Designing a nanobody against a putative glutamine amidotransferase from Eubacteriales

Target: MKPRVLLSCSPNGAVNYENAILCAGGTPVSICFPSVVEEYDGLLLCGGGDIAPSCFHQENRGSKEINALRDESELALISAFLSKNKPIMGICRGHQVLNVSLGGSLIQDISPELHLFHTVEEWEAGDKIHPIRTLSGSLPARLLGPVCAVNSSHHQAVDAIGRGLNATAWSESGLVEALEHENLPVFSFQFHPERISYYRRRPDACDCASIFEHFIALCGGG

Starting nanobody, numbered sequentially rather than by an antibody scheme: QVQLQESGGGLVEAGGSLRLSCLGSGLFTLLSKNGWFRQAPGKEREFVASIDSSGRTTNYADSVKGRFTISRDNAKNTVYLQMSSLKPEDTAVYYCAGKYGSEPPVWGQGTQVTVSS

All structures and binding effects here are computed, not measured.

1. Problem: Binder S102, in CDR3, hydrogen-bonds through its backbone to target G48 and R195. What is S102→V likely to do to binding? Solution: Likely diminish it greatly, so serine stays. No reliable pose emerges. Branched, nonpolar valine may suit this polar site poorly.

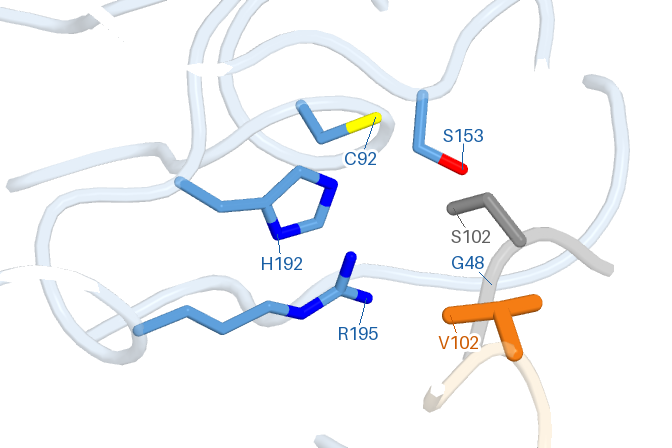
S102→V near target G48, S153 and R195, with the old side chain gray, the new one orange and target residues blue. The close-ups each come from a single predicted structure, whose polar contacts are dashed; the text counts only contacts that most of the models share.

2. Problem: Binder L30, in CDR1, rests against target P11 and F33. After L30→F, how well does this binder bind? Solution: Probably better than before, and this becomes the working design. Phenylalanine touches the same residues, and its broad ring may cover that nonpolar patch more fully.

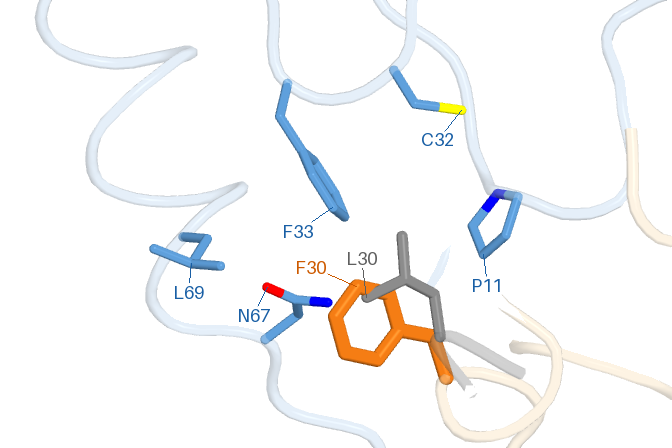
L30→F near target P11 and F33.

3. Problem: Binder K99, in CDR3, lies against target E122 and W123. Up, down or flat: predicted binding after K99→R? Solution: Down, so lysine stays. Arginine adds salt bridges to target E65 and E122, but binder Q1 loses its contacts and V2 its hydrogen bond to target P11. Those losses may outweigh the gain here.

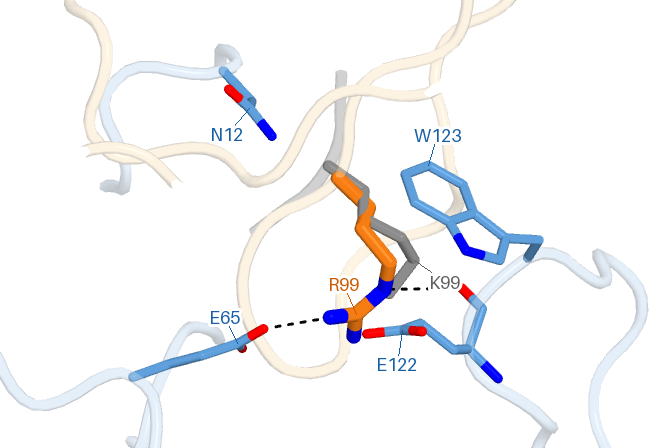
K99→R near target E65, E122 and W123.

4. Problem: In the binder's CDR1, L27 touches target P11 and C32, and S32 hydrogen-bonds to target E65; N59 in CDR2 has no steady partner. Is the variant with L27→G, S32→T and N59→Y predicted to be stronger, weaker or unchanged? Solution: Much weaker, and it is dropped. There is no dependable pose. Glycine removes a nonpolar side chain, but blame cannot be assigned to one substitution.

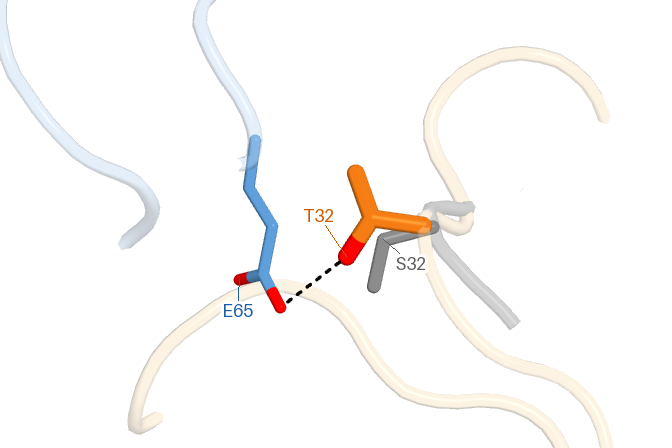
S32→T beside target E65.

5. Problem: Binder V106, in CDR3, sits against target N12. Could V106→L weaken the interaction? Solution: Yes, it likely does, so valine stays. Leucine only grazes N12, and binder L27 loses contact with target P11. The longer side chain may fit less comfortably.

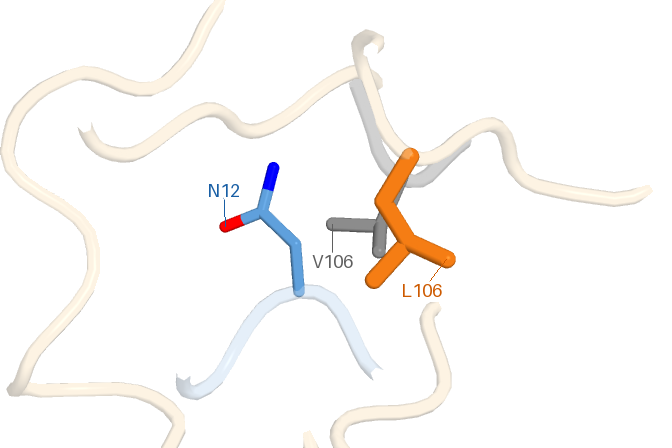
V106→L beside target N12.

6. Problem: Binder G35 (CDR1) brushes target W123, and S50 (CDR2) rests on it. Binder E103 (CDR3) hydrogen-bonds to target Y17 and forms a salt bridge with R195. Are G35→D, S50→K and E103→S together a predicted gain, loss or wash? Solution: A large loss, and all are discarded. No convincing pose is found. Removing the salt bridge and placing charges near the tryptophan could both contribute.

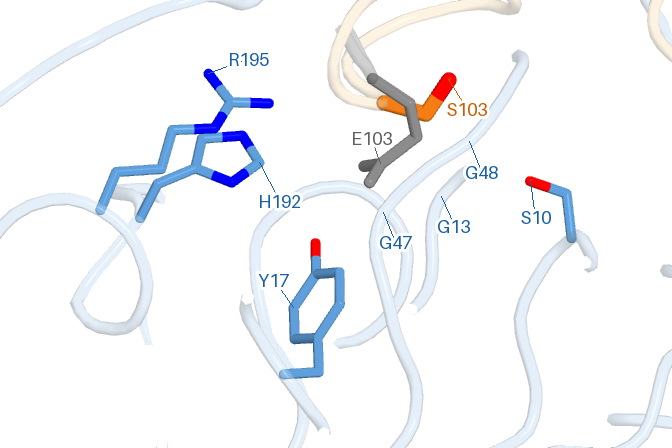
E103→S near target Y17, G47 and R195.

7. Problem: Binder Y100, in CDR3, spans target S10, P11, G48 and G49 and hydrogen-bonds to the E65 backbone. What is Y100→D likely to do to binding? Solution: Likely enhance it, giving a new working design. Aspartate covers less surface and lies near the like charge of target E65, but forms a salt bridge with target R70. That pairing probably outweighs both costs.

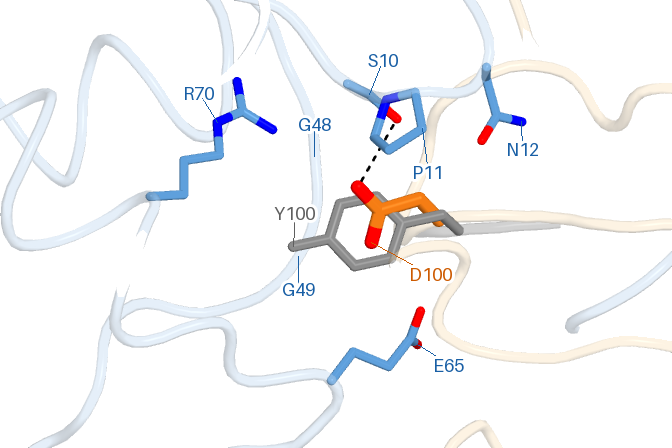
Y100→D near target S10, E65 and R70.

8. Problem: Binder S102 now hydrogen-bonds to target H192, R195 and the S153 backbone. After S102→D, how well does this binder bind? Solution: Probably about as well as before, so serine stays. Aspartate keeps the H192 and R195 bonds and adds others to the target's G48 and R93 backbones. These may just repay the cost of tucking a charge into the site.

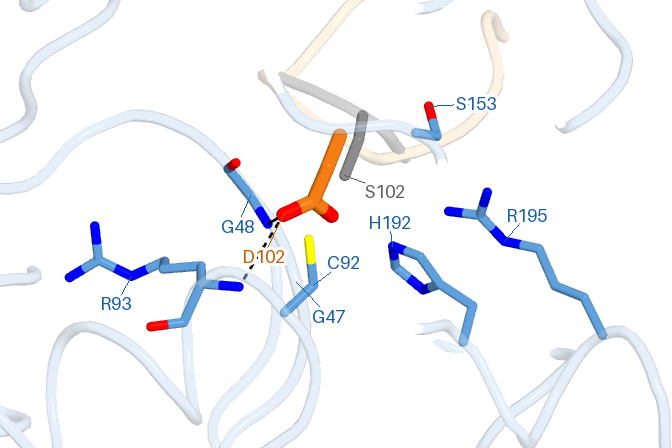
S102→D near target G48, R93 and H192.

9. Problem: Binder S102 still bonds to target S153, H192 and R195. Up, down or flat: predicted binding after S102→N? Solution: Far down, and serine remains. Asparagine bonds to the target's G48 backbone but loses the H192 bond. Serine and aspartate both make that bond, suggesting that it matters more than polarity alone.

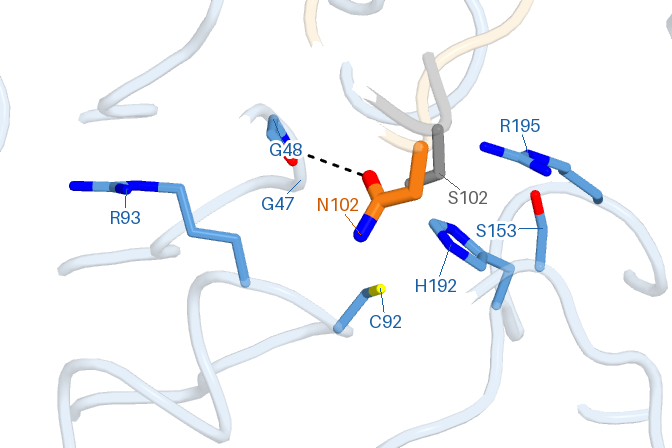
S102→N near target G48, S153 and H192.

10. Problem: Binder E103 touches target N12, Y17 and G47 and pairs with R195, despite the nearby negative charge of E194. Does E103→Q give a predicted stronger binder, weaker binder or no change? Solution: A much weaker binder, so glutamate stays. Glutamine preserves the packing and the Y17 hydrogen bond but loses the salt bridge. With shape nearly unchanged, charge is the likely explanation.

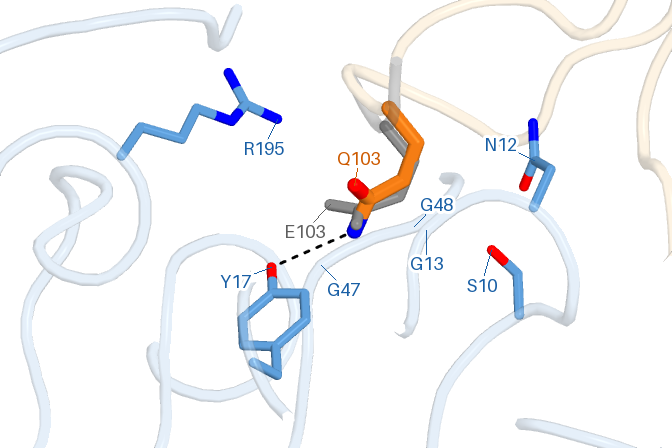
E103→Q near target Y17, G47 and R195.

11. Problem: Binder E103 retains its links to target Y17 and R195. Could E103→L weaken the interaction? Solution: Yes, it likely weakens it greatly and is set aside. The model gives no trustworthy pose. Leucine offers neither a charge nor a side-chain hydrogen bond, which probably leaves both partners unsatisfied.

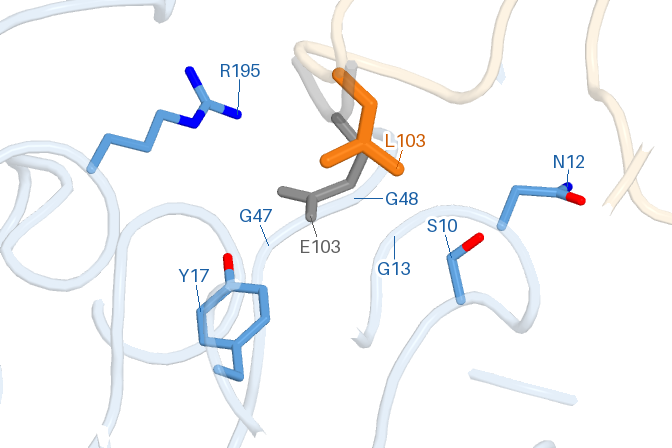
E103→L near target Y17 and R195.

12. Problem: Binder F30 now nestles against target F33 and L69. Is the reversal F30→L a predicted gain, loss or wash? Solution: A loss, so phenylalanine stays. Leucine touches target P11 and F33 but misses L69. Together with variant 2, this suggests that the patch prefers an aromatic ring.

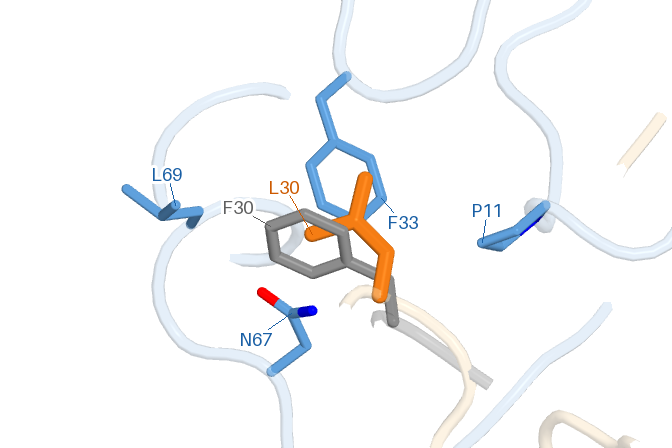
F30→L near target P11, F33 and L69.

13. Problem: Binder L27 contacts target P11, C32 and F33. In the binder's CDR3, G98 skims target N12 and W123, and S102 bonds to target H192. What are L27→P, G98→D and S102→K together likely to do to binding? Solution: Likely diminish it sharply, and none is kept. No pose is credible. Proline may distort CDR1, and the larger charged residues may crowd CDR3, but their effects cannot be separated.

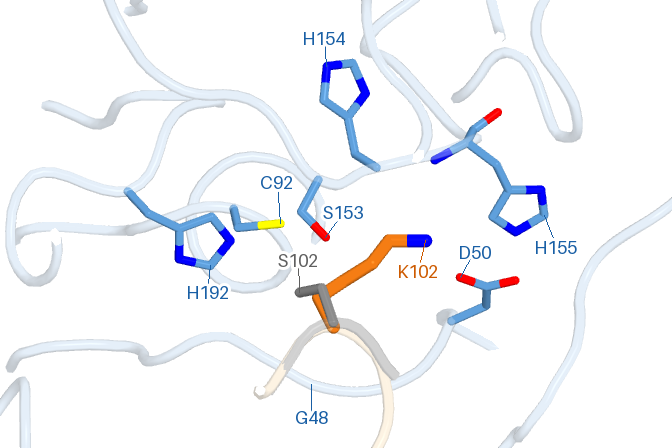
S102→K near target C92, S153 and H192.

14. Problem: Binder F30 touches target F33 and L69, binder S53 (CDR2) has no steady partner, and binder K99 touches target E122 and W123. After F30→Y, S53→R and K99→R, how well does this binder bind? Solution: Probably better than before, and all three enter the working design. Y30 keeps the ring's contacts, R53 hydrogen-bonds to the target's I66 backbone, and R99 forms salt bridges with target E65 and E122. No single substitution earns the credit, particularly as K99→R alone fared worse in an earlier background.

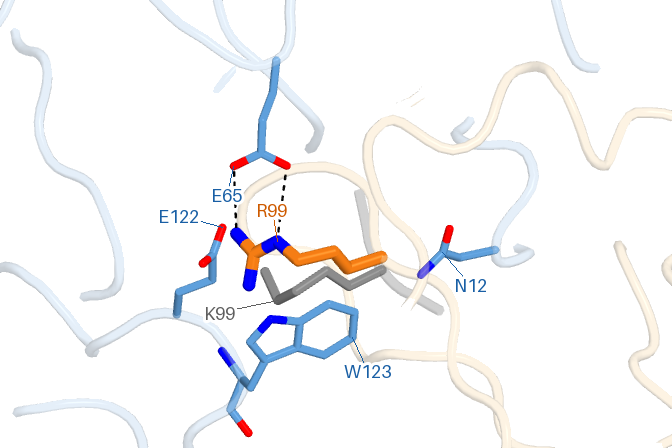
K99→R near target E65, E122 and W123.

15. Problem: Binder V106 still rests on target N12. Up, down or flat: predicted binding after V106→S? Solution: Flat, so valine stays. Serine and the backbone of binder G98 both hydrogen-bond to N12, apparently making up for the lost packing.

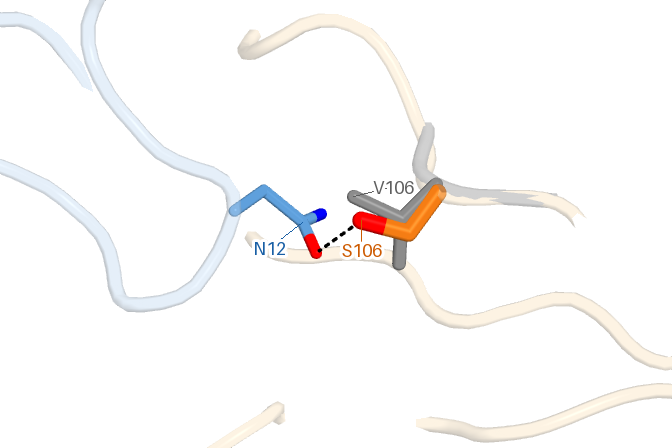
V106→S beside target N12.

16. Problem: Binder R53 hydrogen-bonds to the backbone of target I66. Does R53→Y give a predicted stronger binder, weaker binder or no change? Solution: A weaker binder, so arginine stays. Tyrosine loses the bond and hardly reaches I66. Arginine's long, flexible side chain probably delivers a hydrogen-bond donor where the stiff ring cannot.

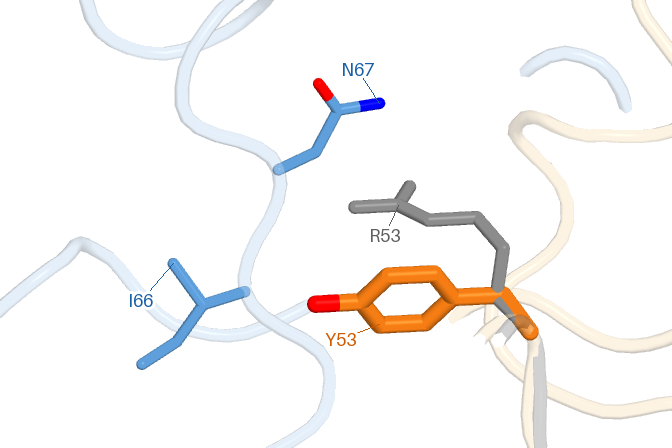
R53→Y near target I66 and N67.

17. Problem: Binder E103 lies against target S10, N12, Y17 and G47 and pairs with R195. Could E103→H weaken the interaction? Solution: Yes, it likely weakens it greatly, so glutamate remains. The binder takes a different pose, with histidine only brushing target A125, G126 and R200. Losing the negative charge again seems the likeliest cause.

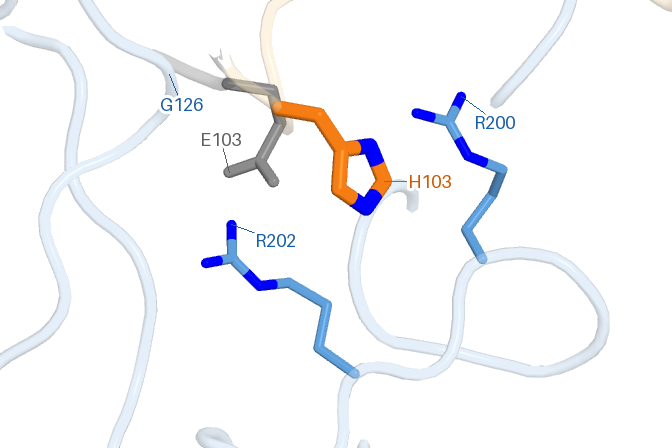
E103→H near target G126, R200 and R202, with the old binder laid onto the new pose.

The best design is variant 14, which carries L30→Y, S53→R, K99→R and Y100→D. It is predicted to bind far better than the starting nanobody, with a confidently modelled interface.

Final sequence: QVQLQESGGGLVEAGGSLRLSCLGSGLFTYLSKNGWFRQAPGKEREFVASIDRSGRTTNYADSVKGRFTISRDNAKNTVYLQMSSLKPEDTAVYYCAGRDGSEPPVWGQGTQVTVSS

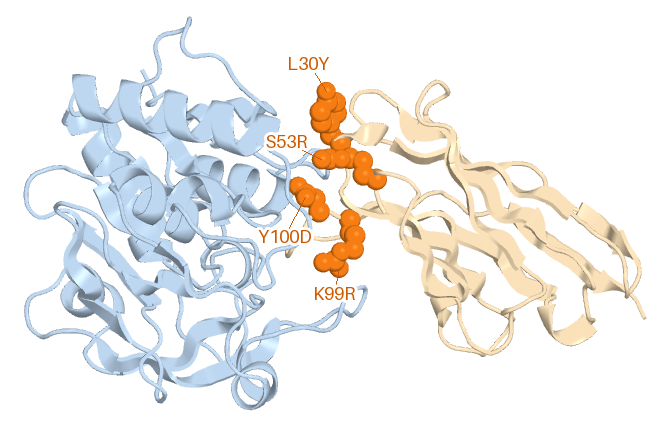
The final complex, with the target pale blue, the binder pale orange and side chains that differ from the start as orange spheres.

For this target, the predictions favor a CDR3 that meets its arginines with acidic side chains: binder E103 for target R195 and Y17, and binder D100 for target R70. Binder position 102 does best with serine or aspartate, each bonding to target H192.

Around that loop, they favor an aromatic ring at binder position 30 against target F33 and L69, and arginine over tyrosine at 53 for the target's I66 backbone. Valine or serine suits binder position 106, beside target N12. Binder R99 pairs with target E65 and E122, but succeeds only in combination. Binder L27, S32 and the contacts with target W123 persist, though their individual worth is untested.

The predictions argue against removing the negative charge at binder position 103, using valine or asparagine at 102, or using leucine at 30 or 106. They also warn against trusting an added salt bridge or hydrogen bond without checking what the rest of the interface loses.